User: What surface of the target does this nanobody cover? The target is a DUF5666 domain-containing protein from Hyalangium minutum, possibly just one domain of it.

Target: MGPGSVVRQSAPNTEVFQGTLRALEGDRMRMVDANGYVYEFGVGQQTRIMGPEGESVSPQSLREGMPVRIVTQPGGTENEVVTLQAFNPVSASSQ

Starting nanobody: DVQLVESGGGLVHPGGSLRLSCAASGRTDSIYQAGWFRQAPGKDREFVAAIRWRGRIKYYADSVQGRFTISRDNDKNSVYLQMNSLKPEDTAVYYCAAKVLGGPGLPESYYNYWGRGTQVTVSS

Modelled complex:
Amino acid sequence: MGPGSVVRQSAPNTEVFQGTLRALEGDRMRMVDANGYVYEFGVGQQTRIMGPEGESVSPQSLREGMPVRIVTQPGGTENEVVTLQAFNPVSASSQ
Amino acid sequence: DVQLVESGGGLVHPGGSLRLSCAASGRTDSIYQAGWFRQAPGKDREFVAAIRWRGRIKYYADSVQGRFTISRDNDKNSVYLQMNSLKPEDTAVYYCAAKVLGGPGLPESYYNYWGRGTQVTVSS
Repeated sequence: MGPGSVVRQSAPNTEVFQGTLRALEGDRMRMVDANGYVYEFGVGQQTRIMGPEGESVSPQSLREGMPVRIVTQPGGTENEVVTLQAFNPVSASSQ
Repeated sequence: DVQLVESGGGLVHPGGSLRLSCAASGRTDSIYQAGWFRQAPGKDREFVAAIRWRGRIKYYADSVQGRFTISRDNDKNSVYLQMNSLKPEDTAVYYCAAKVLGGPGLPESYYNYWGRGTQVTVSS
């Protein structure tokens, strides 16, 4: 490891998006935010898909309507979803 | 400075399709995001769609999602709006706009540069 290594990981343009999952199909996903805007993101094999506690979950466990938090890592490369965290919707009590 | 020139507007019957183009020139390396707004007579200008200048994130108004597709050609510094299944309520002047500041803003107040607009009319 070279001397003088500098951690220059400011991830300018790392962005967080929140909304409701509308679709996850192949290499793309869509979500809708609280204002009604629909977002389309590229997802890839390196995308980490997580449950509410940050645990890895299967893409097959995701459903339209789940709240999601999306982290992207943009820059000189393709904007890619780094993490997709899905949450359980608020459940009706005892039903 | 960034200059934006729209083209591709016209008259089309309901259910038809049009493709709008927006050519950017000048300091295009400064663009963070570009997209389309529209203004119907007597209405406020509203967001239609946007795309990151670098990367693949796309944004749509819910009213056009599934009917309109935004795309970009890096070699031509151009953004396109493919409009399918057009309805009379899509009638408007469509404006290309570009944003040089990053962040999540989609409303028109976040866009720095604007084209002159191109008319789209959907009528029987």

Expert: It covers several strands and a neighbouring loop, where the target's aromatic Phe17, Tyr37, Tyr39 and Phe41 lie among charged residues. Binder Lys58 and Tyr60 pair backbone to backbone with target Glu40 and Val38, while CDR2, CDR3 and the framework all supply side chains. Numbering is sequential along each chain. All structures and outcomes here come from computation, not measurement.

User: With the starting nanobody as the baseline, what do P107G and Y110E do?

Expert: They are predicted to be harmless, with no gain, so the baseline stays. Binder Pro107 only grazes target Tyr37, and Gly107 makes no lasting contact. Neither residue at 110 engages the target, so there seems little to lose.

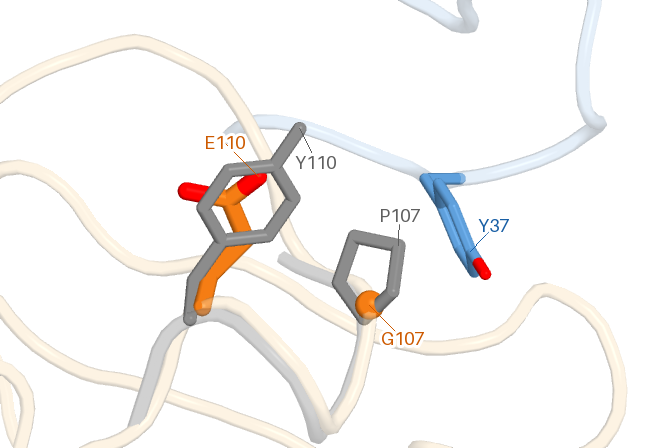
P107G and Y110E are shown with target Tyr37, with old side chains gray, new ones orange and target residues blue. Throughout, dashed lines are the polar contacts of just the one model drawn; the text follows the consensus of the predictions, so the two can differ.

User: What about Y32K and R54K?

Expert: Predicted affinity increases, and both mutations enter the baseline. The lysines hold no stable contacts, giving up hydrogen bonds to target Glu15 and Asn79. Elsewhere, binder Gln65 switches its hydrogen bond from target Arg22 to Arg30, and binder Ile57 leaves target Thr72. These changes do not explain the gain.

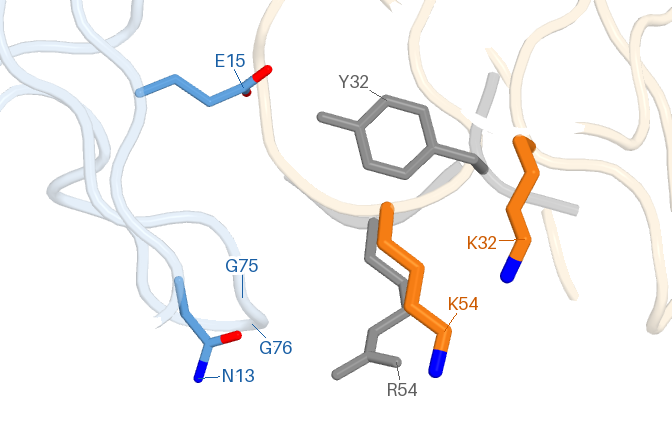
R54K and Y32K appear with target Asn13, Glu15, Gly75 and Gly76.

User: How do I57K and L106N fare?

Expert: They score far below the baseline. Binder Ile57 rests against target Phe17 and Phe41, and binder Leu106 against target Tyr37, but the variant cannot be placed reliably. Polar side chains probably suit these rings poorly, though either mutation could be responsible.

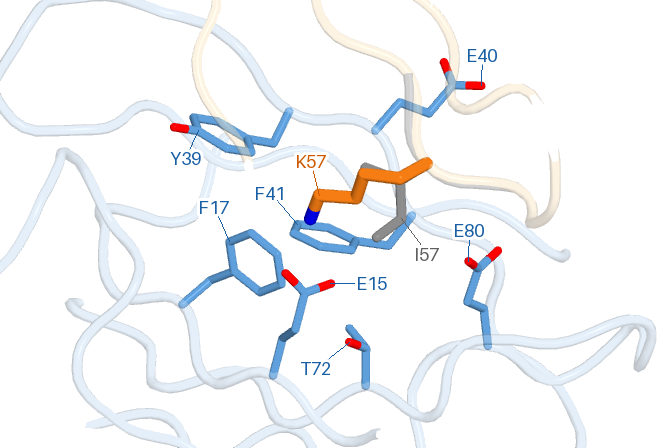
I57K is overlaid on the earlier pose with target Phe17 and Phe41.

User: And R52H with R56Y?

Expert: The pair is predicted to destabilize the complex greatly. The binder's Arg52 and Arg56 form salt bridges with target Glu15 and Asp27, respectively. Removing their charges may be the cost, but the variant has no trustworthy pose to inspect.

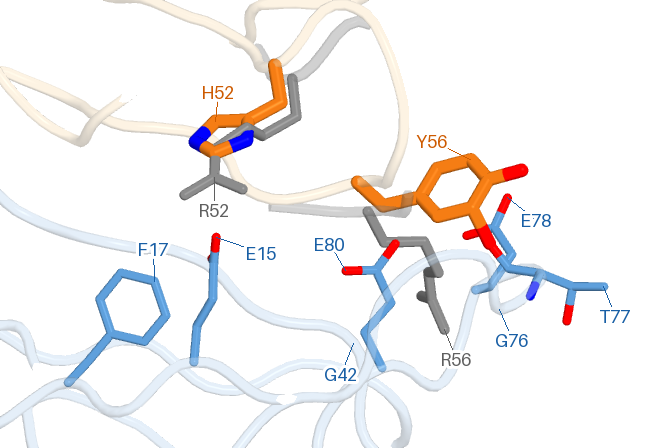
R52H and R56Y are drawn with target Glu15, Gly42 and Glu78.

User: What happens with Y59R and P107M?

Expert: Predicted affinity decreases sharply. Binder Tyr59 lies against target Tyr39, and the variant's placement is uncertain. Since binder position 107 accepts glycine in the first round, losing the tyrosine is the likelier cause, although methionine could contribute.

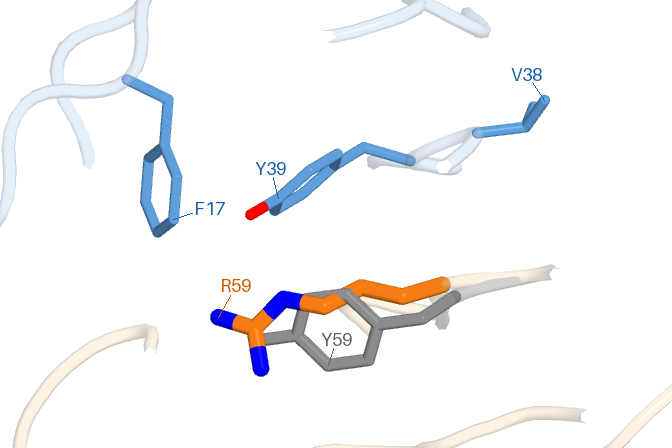
Y59R is shown with target Phe17, Val38 and Tyr39.

User: What do L101A and L106F do?

Expert: The modelled interaction gets stronger, and both join the baseline. Where binder Leu106 meets only target Tyr37, Phe106 reaches Tyr39 too. Binder Pro104 also gains contact with that tyrosine, although binder Arg56 loses its salt bridge to target Asp27. Position 101 has no lasting contact either way, so broader aromatic packing is a plausible reason, but the mutations are not tested separately.

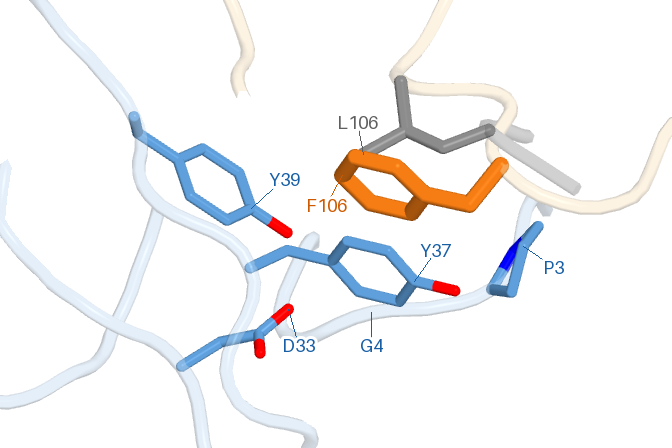
L106F appears with target Asp33, Tyr37 and Tyr39.

User: How about R56F and Y110N?

Expert: They score about level with the baseline, which is kept. Binder position 56 trades a backbone hydrogen bond to target Glu80 for packing against Glu78, while 110 stays unengaged. Arginine at 56 therefore looks replaceable.

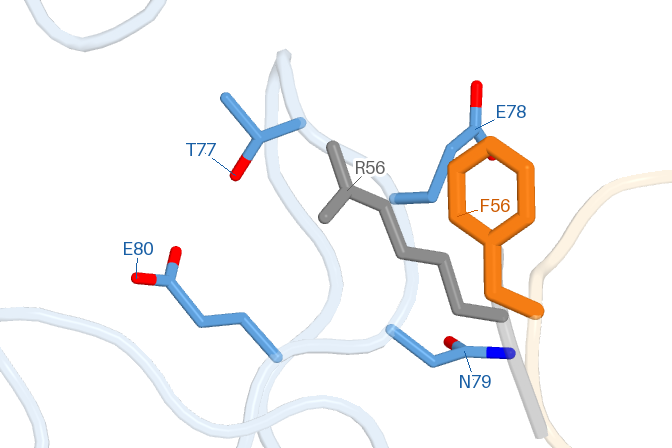
R56F is drawn with target Glu78 and Glu80.

User: And R56L with Y110W?

Expert: This pair is predicted to be harmful. Binder Leu56 keeps the backbone bond to target Glu80 and adds packing against Gly42 and Glu78, while binder Trp110 finds no regular partner. The contacts leave the decline unexplained.

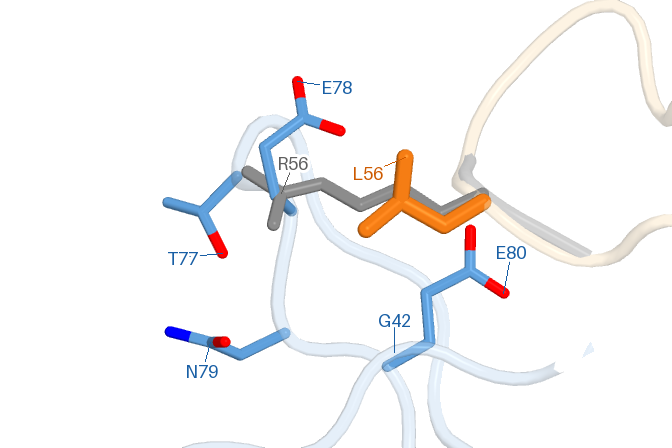
R56L is shown with target Gly42, Glu78 and Glu80.

User: What comes of Y59E and G102N?

Expert: The modelled interaction gets weaker. Binder Glu59 still touches target Tyr39 and adds a hydrogen bond to it, but binder Pro104 and Phe106 both lose that ring. Position 102 stays out of contact. Binder Tyr59 may help organize the surrounding packing.

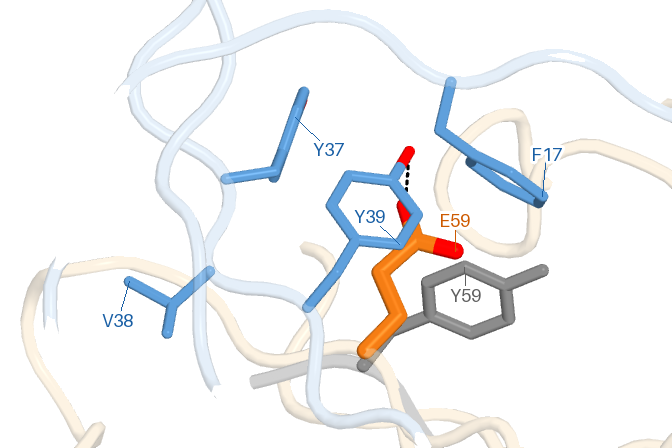
Y59E appears with target Phe17, Tyr37 and Tyr39.

User: What about R56K and F106R?

Expert: They are predicted to be very harmful. Binder Lys56 gains a salt bridge to target Glu78. However, binder Arg106 retains only target Tyr37, and binder Pro104 also loses target Tyr39. The lost packing may outweigh the new charge pair.

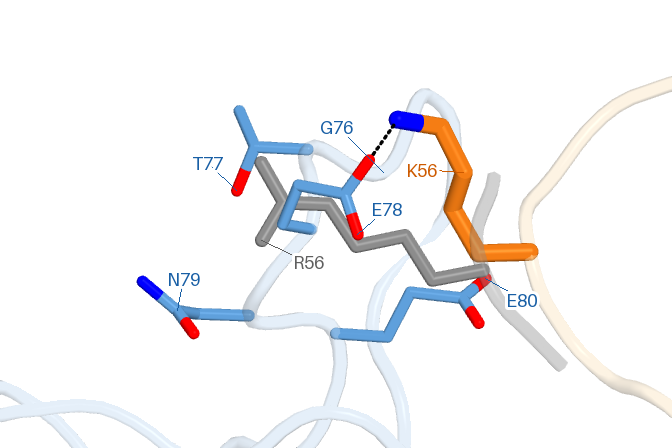
R56K is drawn with target Glu78, Asn79 and Glu80.

User: How do G55H and Y59K compare?

Expert: They score far below the baseline. Binder His55, like the glycine it replaces, only skims the target. Binder Lys59 lies against target Tyr37 and Tyr39, but the pose shifts and binder Phe106 loses both rings. Disrupted CDR3 packing is a likely cause, whichever mutation triggers it.

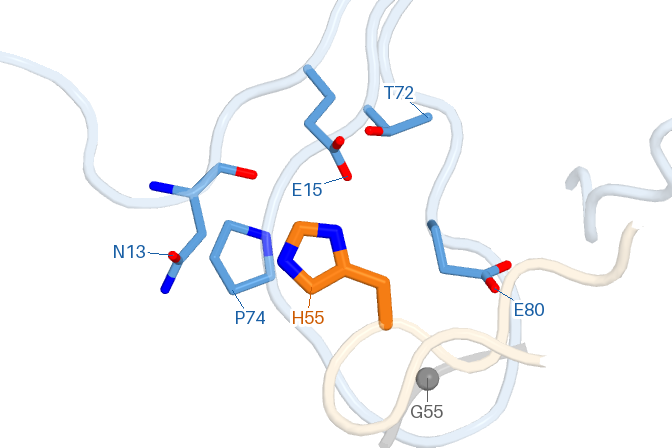
G55H is shown with target Asn13, Glu15, Pro74 and Glu80.

User: And R56D with P104T?

Expert: Predicted affinity decreases greatly. Binder Asp56 loses the backbone bond to target Glu80 and brings negative charge near Glu40 and Glu78. Binder Thr104 gives up proline's packing against target Phe17 and Tyr39. Both repulsion and lost packing could contribute.

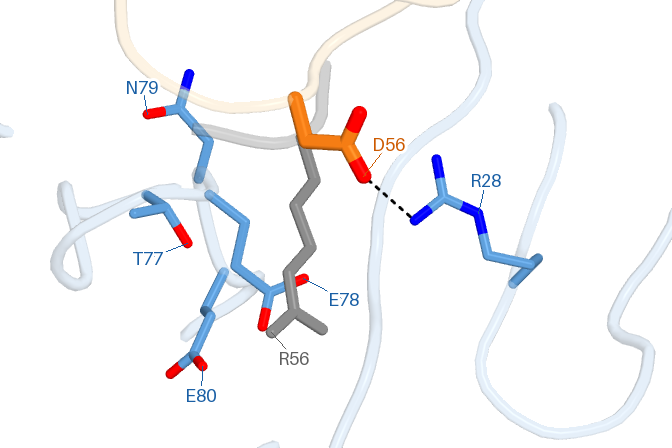
R56D appears with target Glu78, Asn79 and Glu80.

User: What do I57L and Y59W do?

Expert: The modelled interaction gets much weaker. Binder Leu57 still meets target Phe17 and Phe41, and binder Trp59 still meets target Tyr39, though binder Pro104 loses that tyrosine and binder Gln65 loses target Arg30. These modest changes hardly explain so large a drop; exact side-chain shape may matter.

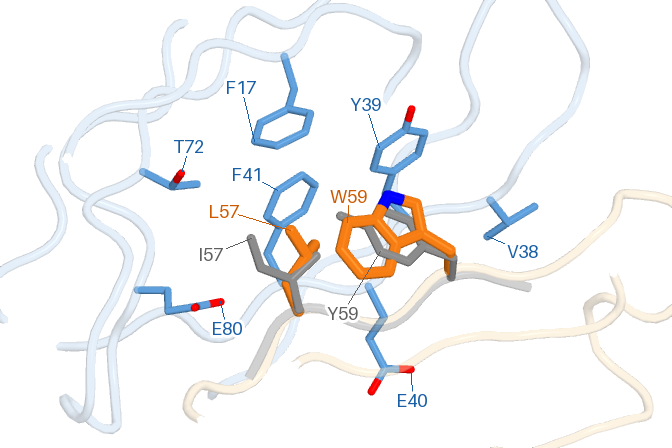
I57L and Y59W are drawn with target Phe17, Tyr39 and Phe41.

User: How about I57Y and F106V?

Expert: They are predicted to destabilize the complex severely, and no reliable pose emerges. Tyrosine may be too bulky against target Phe17 and Phe41, and valine too short to span target Tyr37 and Tyr39. This round cannot separate the two.

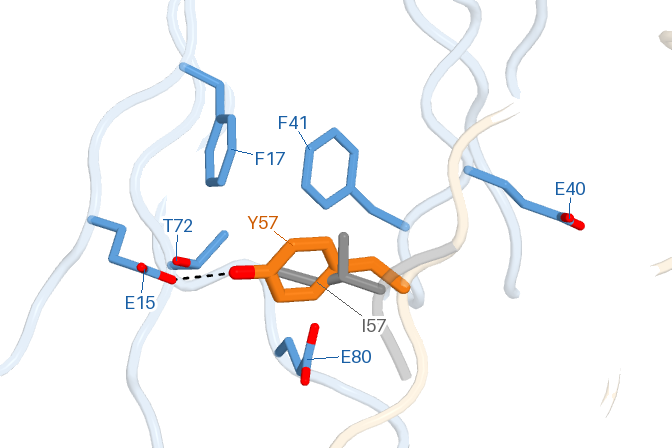
I57Y is shown with target Phe17, Phe41 and Glu80.

User: What happens with R56N and F106R?

Expert: The variant scores far below the baseline. Binder Asn56 preserves the backbone bond to target Glu80, but binder Arg106 leaves target Tyr37 and Tyr39 and merely brushes Asp33. Both rounds containing F106R fare badly, which points to the lost ring, although both also alter position 56.

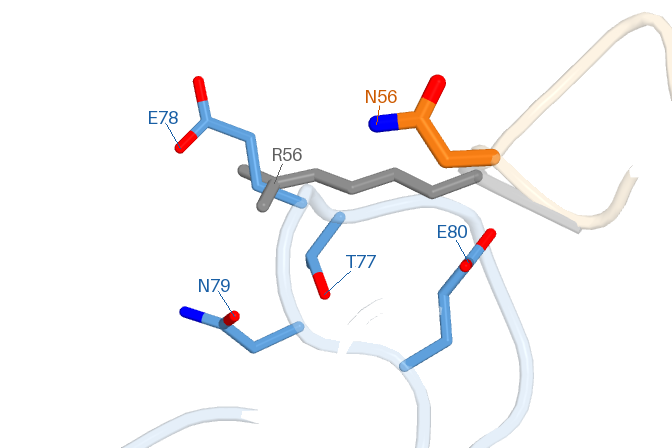
R56N appears with target Glu78, Asn79 and Glu80.

User: And G55R with P104D?

Expert: They are predicted to be very harmful. Binder Gly55 only grazes target Glu80, whereas arginine forms salt bridges to it and to target Glu15, plus hydrogen bonds nearby. Binder Asp104, however, abandons target Phe17 and Tyr39. Either the new contacts cannot offset that loss, or position 55 needs glycine's flexibility.

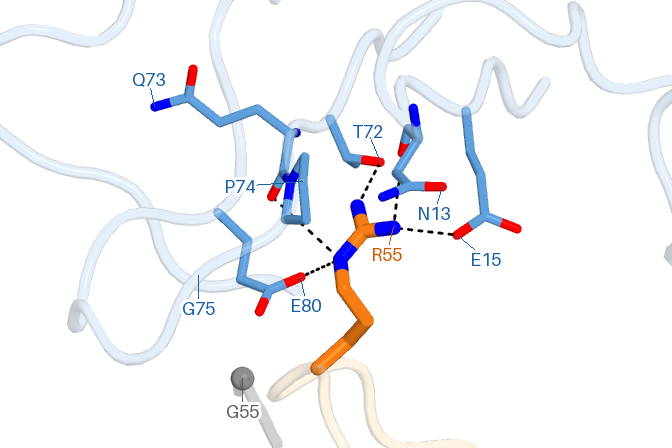
G55R is drawn with target Asn13, Glu15, Thr72 and Glu80.

User: Which design is best overall?

Expert: The baseline carrying Y32K, R54K, L101A and L106F, which scores far above the start and has a confidently predicted interface.

Final nanobody: DVQLVESGGGLVHPGGSLRLSCAASGRTDSIKQAGWFRQAPGKDREFVAAIRWKGRIKYYADSVQGRFTISRDNDKNSVYLQMNSLKPEDTAVYYCAAKVAGGPGFPESYYNYWGRGTQVTVSS

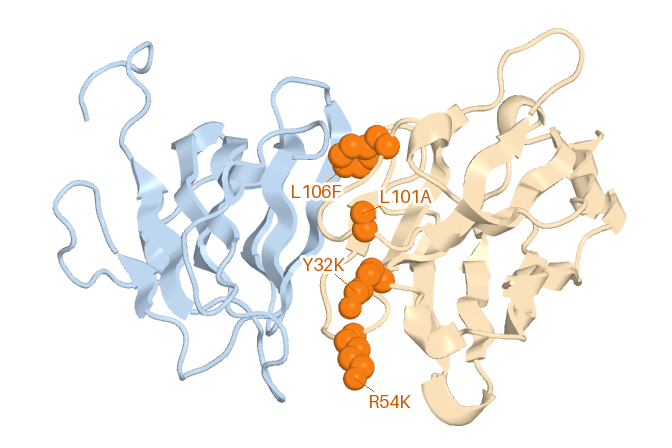
The final complex shows the target in pale blue, the binder in pale orange and the mutated side chains as orange spheres.

User: What does this target want from a binder?

Expert: The predictions favor closely fitted packing over the target's aromatic patch: isoleucine at binder position 57 against target Phe17 and Phe41, tyrosine at 59 against Tyr39, proline at 104 against Phe17 and Tyr39, and phenylalanine at 106 across Tyr37 and Tyr39.

Around that core, the best model keeps the backbone pairing of binder Lys58 and Tyr60, and salt bridges from binder Arg52 and Asp62 to target Glu15 and Arg22. Binder positions 56, 107 and 110 tolerate some substitutions.

Because mutations come in pairs, individual effects remain inferences. Still, the predictions disfavor charged or small polar residues at the core positions, reshaping 57 and 59 even conservatively, bulk at 55, and trading aromatic packing for extra salt bridges.